A protein surface made of exposed β-strands poses a double chemical problem. Its backbone amides and carbonyls need hydrogen-bond partners in precise register, while the side chains beside them, some greasy and some charged, need neighbors of matching shape and polarity. The target here, the autoproteolytic subunit of translesion error-prone DNA polymerase V from Pseudomonadota, presents such a surface to a 72-residue minibinder.

The target sequence: MVQGTVRAGFPSPADDFSVKRHDLNELLITHPSATFFWRVRGTSMLAAGIADGDILVVNRALVPHHGDIVVAEVDNDFTVKYLHKRAGRVKLRAADPTFPDIVFEDAEAQRLVVVGVVTSTIKRFR

The starting binder: MEEFPEYDGFLIKFRNGDYVFIYLKDGEWYAYYGDEEFKALPSSVRFLEIAVRIDYSPSFDLLEEILEEEEQ

Backbone model:
Amino acid sequence: MVQGTVRAGFPSPADDFSVKRHDLNELLITHPSATFFWRVRGTSMLAAGIADGDILVVNRALVPHHGDIVVAEVDNDFTVKYLHKRAGRVKLRAADPTFPDIVFEDAEAQRLVVVGVVTSTIKRFR
Amino acid sequence: MEEFPEYDGFLIKFRNGDYVFIYLKDGEWYAYYGDEEFKALPSSVRFLEIAVRIDYSPSFDLLEEILEEEEQ
């Protein structure tokens, strides 16, 4: 919900905002039973702003589309990548072009399982 | 000089390009969203502090159980 805002001229807390839904749970979680958290390991998605140690918010109730960032299982390993899904071809693509695409041919028994769609990331800094 | 290196906090980025900064300034937690600054809810900060400590949570309900245990 997007509102036209009346800006307070001061950075002081506004009690109305503490009563209004500024709870991050409501922003992050649209499907509680289908939403889970996953720590990133590796750097293949750094150019997409996803660094080692970041937390992915993953929603498995969403249908994955071309261009989504997904958590996927490939050969018993989990990875976070762009999903490339066009013209009957499926690939997982890193944000860093030095990483090779993972290509899945046709209806071959390749073991791609899309676990869920990444809807947001949480980075801790300091 | 840069102000950001002295902040303790969280960056939450959404897939639509929106983001929320949660940060500690002068002993108080704030949230920056939509070009505005708000006082952050203590419960939201605590939620984020727990969320970043786990490797995997299969559901939001499990994360809430971890938060309850941390209160004891």

All structures here are computed, and the effects on binding are estimates that no experiment has tested.

At the start, the binder's first strand pairs with the target strand running from T119 to F125. Salt bridges flank this pairing, from binder D8 to target R124 and from binder R15 to target D68. The binder's first helix lies against target L24, F37 and I122, and binder residues 52 to 60 follow another target strand, T35 to R39. Each mutant is built on the best design so far, called the baseline, and compared with it.

The I12Y mutant, altered in the first strand, looks like a far worse binder than the baseline in the prediction. Binder I12 rests against target I122, and with tyrosine there the complex cannot be modeled reliably. A plausible inference is that a space suited to a compact aliphatic side chain cannot take a long, polar-tipped ring without disturbing the strand pairing.

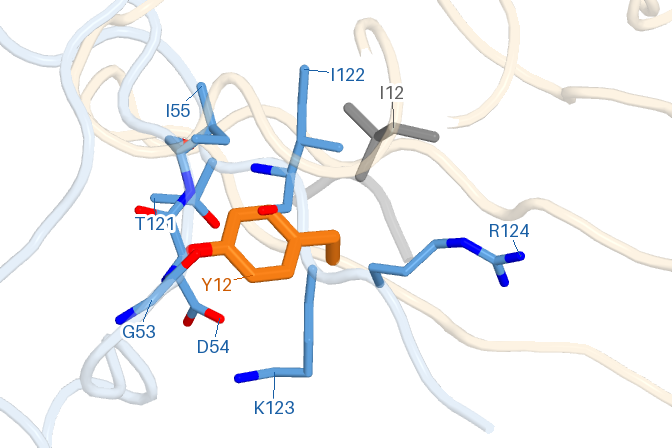
I12Y is laid onto the earlier pose near target I55, I122 and R124, with the old side chain gray, the new one orange and target residues blue. Here and below, any dashes link polar atoms that lie close in one sampled model; the text goes by what most predictions agree on, which may be fewer bonds.

Making D35N in a loop and E37Q in the fourth strand pushes predicted binding essentially nowhere. Each edit turns a carboxylate into a neutral amide of similar size. Neither position holds a lasting contact with the target before or after, which probably explains the indifference. The starting design remains the baseline.

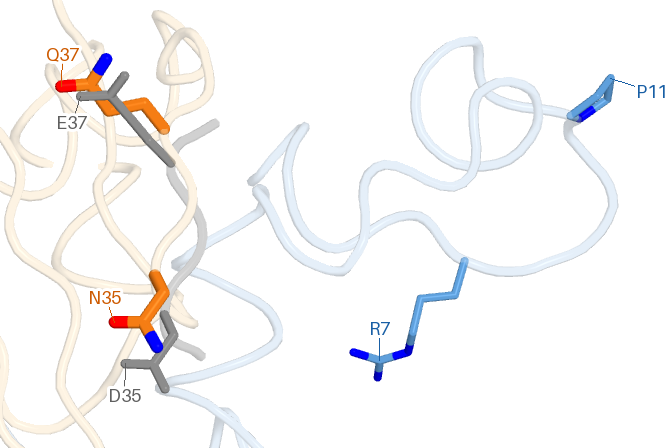
D35N and E37Q are shown with target R7 and P11.

Judged against the baseline, P58M in the fifth strand confers greatly improved predicted binding, and it is carried forward. Proline only grazes target T35 and F36, and it has no backbone NH to donate. M58 forms a backbone hydrogen bond with target F37, suggesting that the gain comes from freeing the main chain to pair. Nearby, binder I54 settles against target F37, W38 and I55, although binder R53 and D55 give up their bonds to target R39.

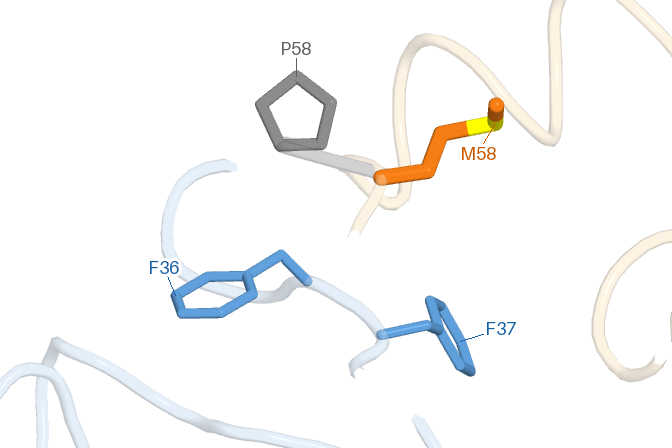
P58M is shown with target F36 and F37.

Engineered into the first helix, V52T and R53K tighten modeled binding, and this mutant becomes the baseline. Threonine is branched like valine but replaces a methyl with a hydroxyl. It keeps the backbone hydrogen bond to target R39 and the packing against target I55 and R124, and adds target I122. Binder K53 loses the arginine's faint touch on target R39, while binder E64 gains a hydrogen bond to target N25. The contacts point toward position 52, but the edits are not separated.

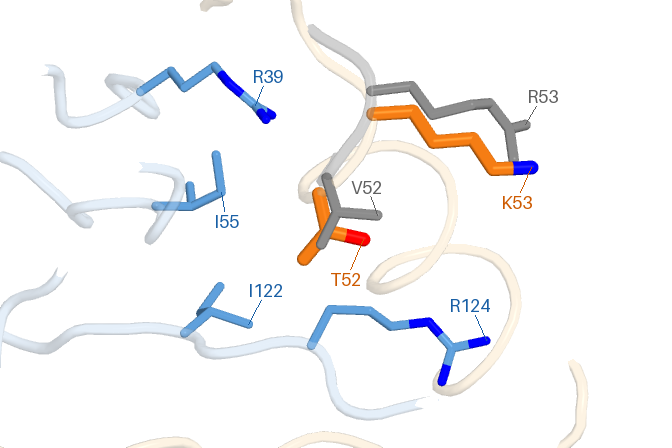
V52T and R53K are shown with target R39, I55, I122 and R124.

Next comes Y7F with F10N, whose predicted binding is far weaker than the baseline's. Binder Y7, in a loop, only brushes target F125 and R126, whereas F10, in the first strand, lies against target R124. The mutant yields no trustworthy arrangement to inspect. Asparagine cannot offer arginine a broad aromatic face, so F10N is the likelier cause, though the lost tyrosine hydroxyl may contribute.

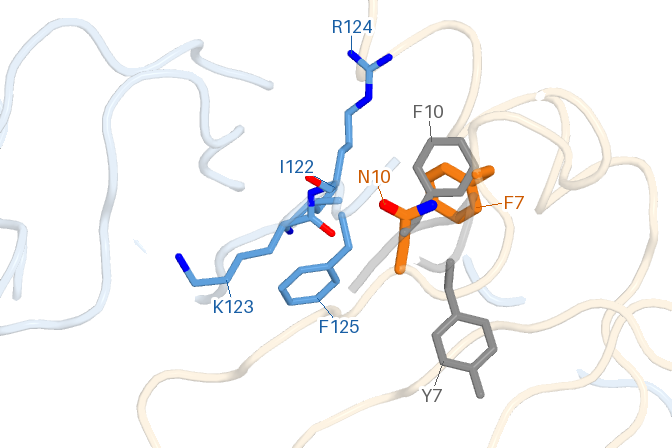
Y7F and F10N are shown with target I122, K123, R124 and F125.

The mutant carrying Y7K and S57F looks like neither a better nor a worse binder in the model, so the baseline stays. Binder K7 skims target F125 and R126 as tyrosine does. In the fifth strand, F57 keeps serine's contact with target W38 and reaches target F36. Any benefit may be offset by the hydrogen bonds lost between binder G9 and target R124 and between binder E64 and target N25.

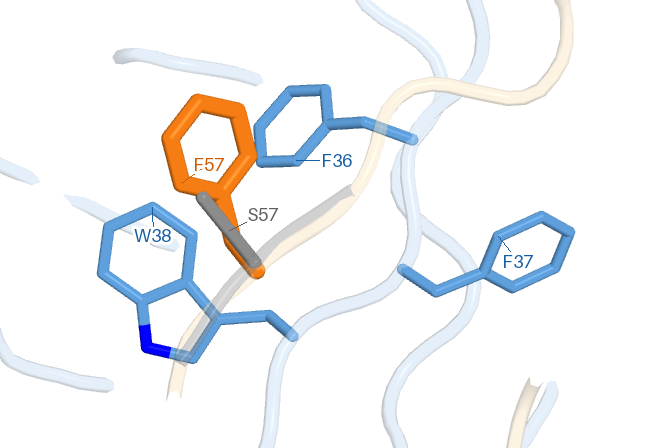
S57F is shown with target F36, F37 and W38.

The loop edit L41D pushes predicted binding sharply downward. Binder L41 has no persistent target contact in the baseline, and the mutant cannot be placed with confidence, so the contacts do not explain this. Replacing a hydrophobic side chain with a charge might unsettle the binder's own fold.

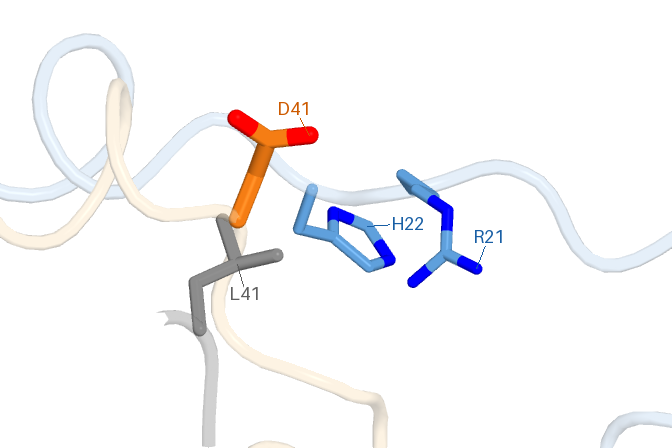
L41D is shown with target R21 and H22.

Compared with the baseline, T52V together with L63Q confers diminished computed binding. Restored to valine, binder position 52 keeps only a slight touch on target R124. In the second helix, polar Q63 meets target F36 where leucine covers target F37. The whole binder shifts: its Y7 gains packing on target R124 to R126, but its D8 and G9 lose their bonds to target R124 and its L48 leaves target I122. Either edit could drive this rearrangement.

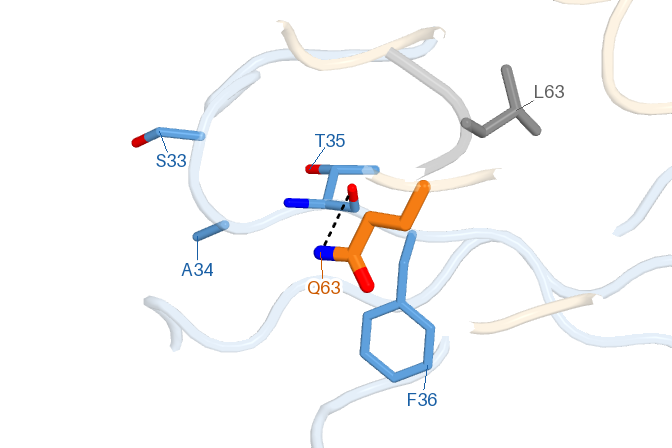
L63Q is shown near target S33 to F36, with the old binder laid onto the new pose.

Introduced into the first and second helices, S44F and F60Y tighten predicted binding, and both join the baseline. Binder S44 touches only target L24, while the larger F44 spreads across the target's helical L24, N25 and L28. Binder Y60 keeps the ring packing on target I29, P32, T35 and F37 and the backbone bond to T35, and now hydrogen-bonds to target N25.

Elsewhere, binder V20 and F38 gain contact with target L24, binder K13 bonds to the backbone of target G49, and binder F47 and E64 release target N25. Fuller coverage of the greasy helix and a well-placed hydroxyl may both help.

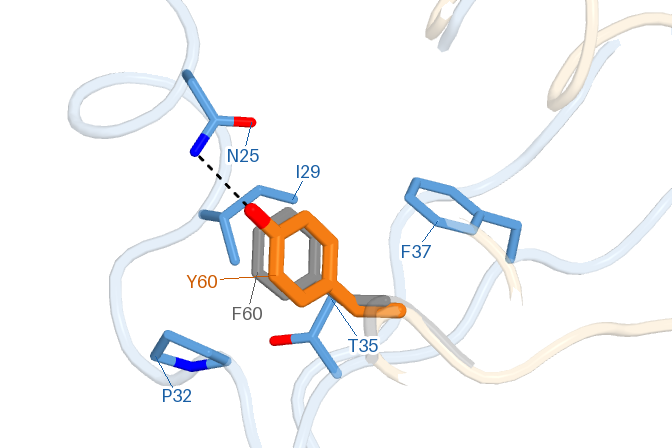
F60Y is shown with target N25, I29, P32, T35 and F37.

For the first-strand pair F10L and F14L, modeled binding is weaker than the baseline's. Binder L10 still lies against target R124, but L14 hardly reaches target L27, L28 and S120, which phenylalanine covers. The salt bridge from binder D8 to target R124 also goes, as do the contacts of binder K13 with target G49 and binder F47 with target L28. Leucine preserves hydrophobicity but seems to lack the reach, most visibly at position 14.

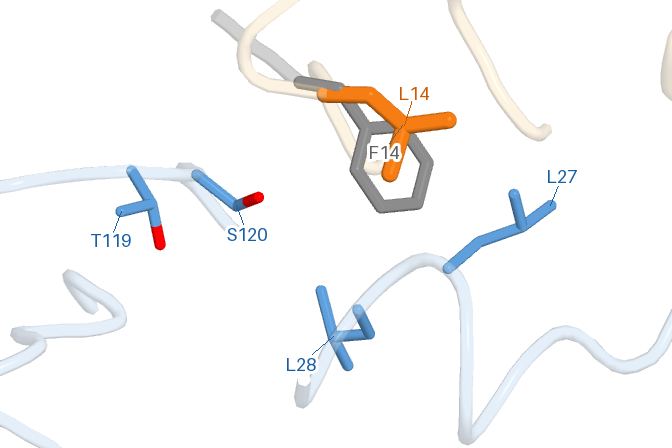
F14L is shown with target L27, L28, T119 and S120.

With L63I and E64P in the second helix, the mutant looks like a worse binder in the prediction. Binder I63 still contacts target F37, and P64 loses only a glancing touch on target N25, so the contacts explain little. Proline interrupts helical hydrogen bonding and β-branched isoleucine suits helices less than leucine does, which suggests a cost to the helix itself.

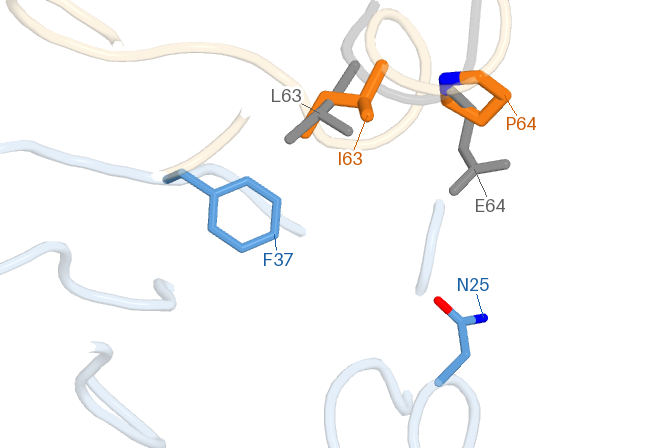
L63I and E64P are shown with target N25 and F37.

Together, F10A and L48K push expected binding steeply downward. In the baseline, binder F10 covers target R124, and L48, in the first helix, sits against target I122. No dependable complex emerges for the mutant. Alanine removes the ring and lysine brings charge to a hydrophobic contact, and either could be enough.

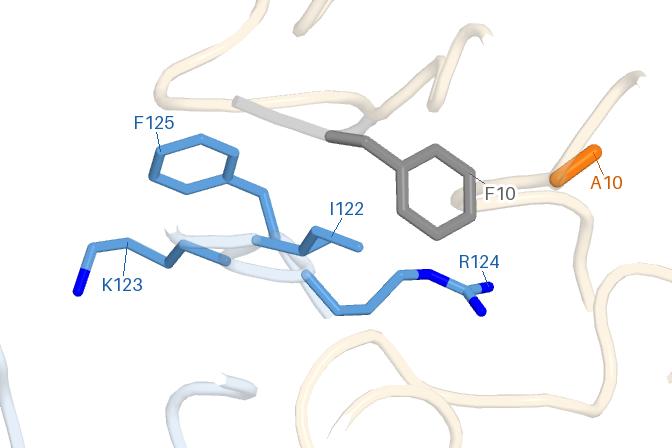
F10A is laid onto the earlier pose beside target I122 to F125.

Set against the baseline, F38Y in the fourth strand and F47L in the first helix confer no clear change in predicted binding. Binder Y38 only brushes target H22, where phenylalanine presses on target H22 and L24. Binder L47 likewise trades firm packing on target L28, I29 and F37 for light touches. The thinner contacts do not account for the even outcome, and neither edit is kept.

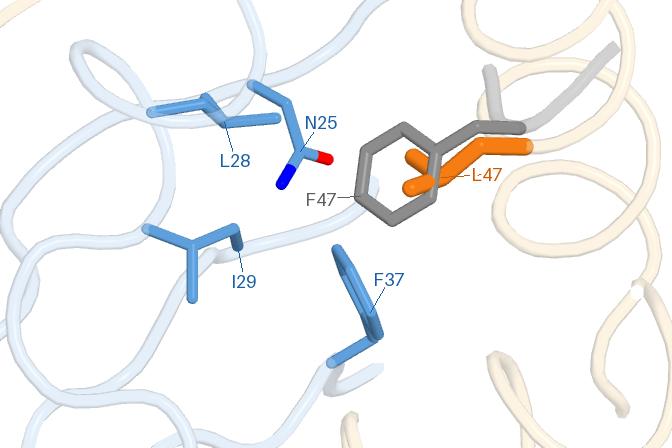
F47L is shown with target N25, L28, I29 and F37.

Built into the baseline, L11F and E64D roughly preserve modeled binding and are not carried forward. Binder F11 keeps the first strand's backbone bond to target K123 and adds packing against target F125. The shorter D64 no longer grazes target N25, and binder K13 loses its bond to target G49. The main-chain pairing at position 11 may matter more than which hydrophobic side chain sits there.

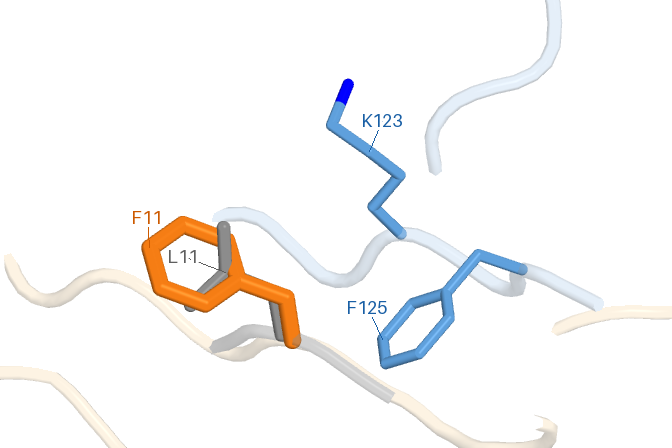
L11F is shown with target K123 and F125.

When A51W is combined with Y60F, computed binding is much weaker than the baseline's. Binder A51, in the first helix, sits against target F37, and tryptophan there also reaches target I122. Yet the binder shifts, losing the backbone bond from its Y56 to target R39 and the contact of its F38 with target H22. Binder F60 keeps its packing but loses the hydrogen bond to target N25. The bulky indole may act as a wedge, though this pair cannot apportion the loss.

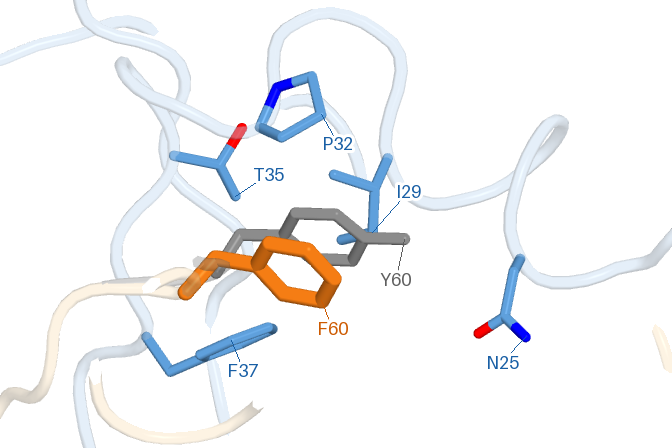
Y60F is shown with target N25, I29, P32, T35 and F37.

The E6D and K53T mutant looks like neither a stronger nor a weaker binder in the prediction, leaving the baseline in place. Binder E6, in a loop, only skims target R126, and K53, at the end of the first helix, only skims target R39. Both shorter replacements lose these touches, which apparently contribute little.

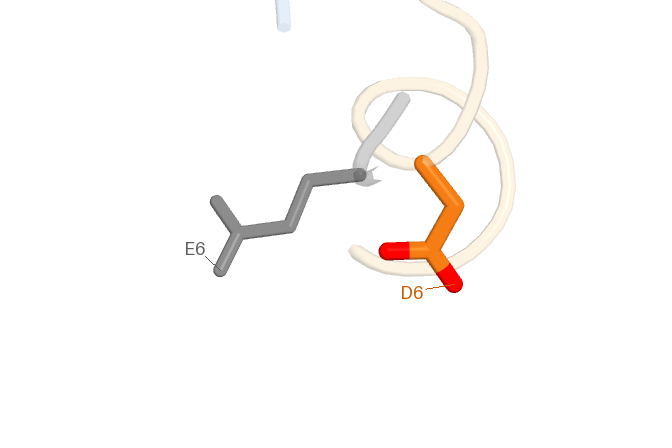
E6D is shown with the old binder laid onto the new pose and no target residue near enough to draw.

On its own, A51Y pushes predicted binding far downward. Tyrosine still contacts target F37, but binder L63 loses its hold on that ring and binder K13 loses its bond to target G49. Here the cost belongs to position 51 alone. Taken with the tryptophan mutant, it suggests that alanine's small size lets the surrounding binder residues close around target F37.

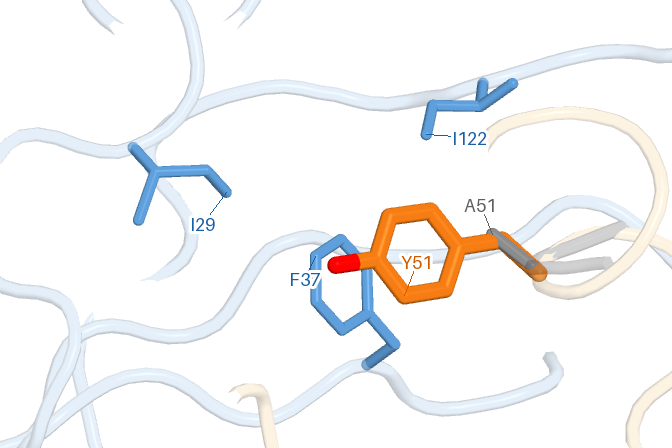
A51Y is shown with target I29, F37 and I122.

Relative to the baseline, K53E with D61W confers no appreciable change in modeled binding, and neither is adopted. Despite its reversed charge, binder E53 merely brushes target R39 and R126. In the second helix, W61 turns a light touch on target P32 into packing, while binder K13 and F47 lose contact with target G49 and L28, respectively. These small gains and losses may cancel.

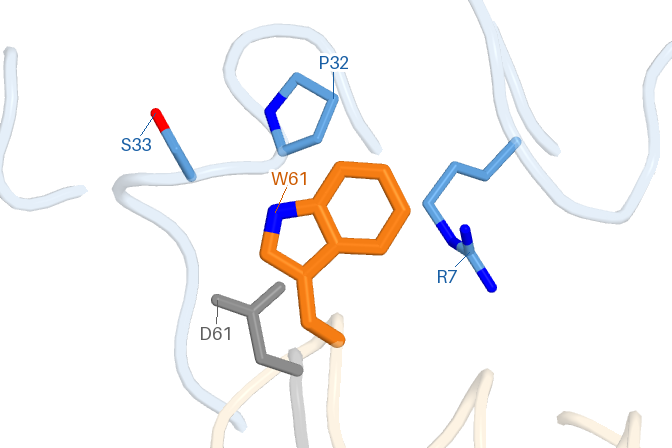
D61W is shown with target R7, P32 and S33.

Placed in the fifth strand, M58V leaves predicted binding about the same, and the baseline keeps methionine. Valine makes the same backbone hydrogen bond with target F37. Binder K53 comes close to the like-charged target R126 and binder F47 slips off target L28, without evident cost. That such different side chains serve equally supports the inference that P58M helps chiefly by removing proline.

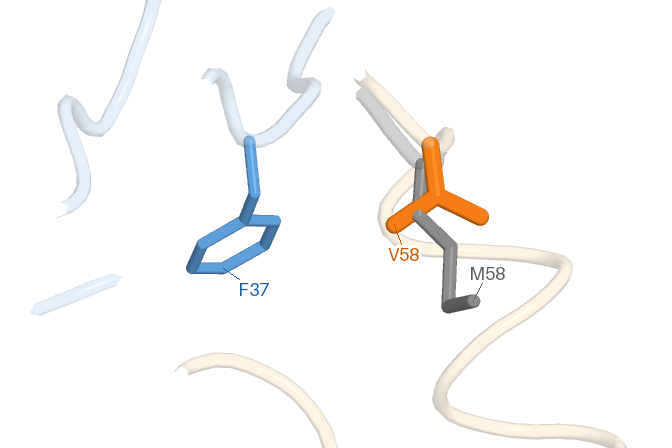
M58V is shown with target F37.

The best design overall carries S44F, V52T, R53K, P58M and F60Y. It is predicted to bind far better than the starting design, and its interface is modeled with confidence.

Its sequence: MEEFPEYDGFLIKFRNGDYVFIYLKDGEWYAYYGDEEFKALPSFVRFLEIATKIDYSMSYDLLEEILEEEEQ

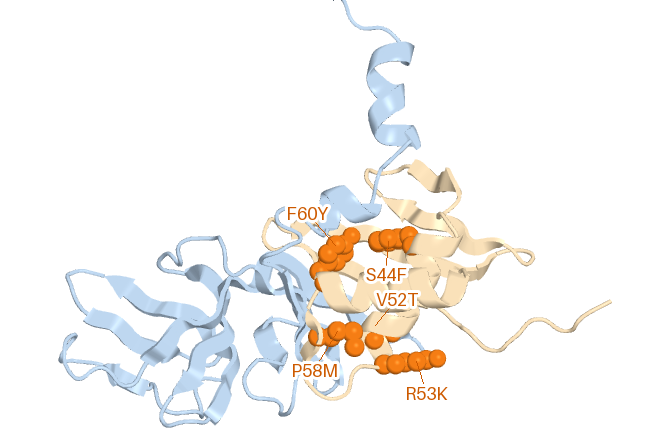
The final complex is shown with the target pale blue, the binder pale orange and the side chains that differ from the start as orange spheres.

The predictions favor a binder that pairs its backbone with both target strands. Binder G9, L11, K13 and R15 follow target F125 to T119, while binder Y56, M58 and Y60 pair with target R39, F37 and T35. Position 58 appears to need a free backbone NH, which methionine and valine both supply. Binder D8 and R15 add complementary charges opposite target R124 and D68.

Among the side chains, the models favor size matched to the available room. On the binder, that means a compact aliphatic residue at 12 against target I122, a small one at 51 against target F37, and leucine over aspartate at 41. Evidence from paired edits, which is less certain, favors aromatic rings at 14 and 44 over the target helix, tyrosine at 60 beside target N25, threonine at 52, a large hydrophobic residue at 10, and leucines at 48 and 63. Binder positions 6, 11, 35, 37, 38, 47, 53, 57 and 61 look more tolerant of the substitutions tried.

The predictions disfavor bulky rings at binder positions 12 and 51 and proline in the pairing strand, and probably also charge at 48 and proline in the second helix. Added packing seems worthwhile only where it leaves the backbone pairing and the neighboring hydrophobic contacts largely intact.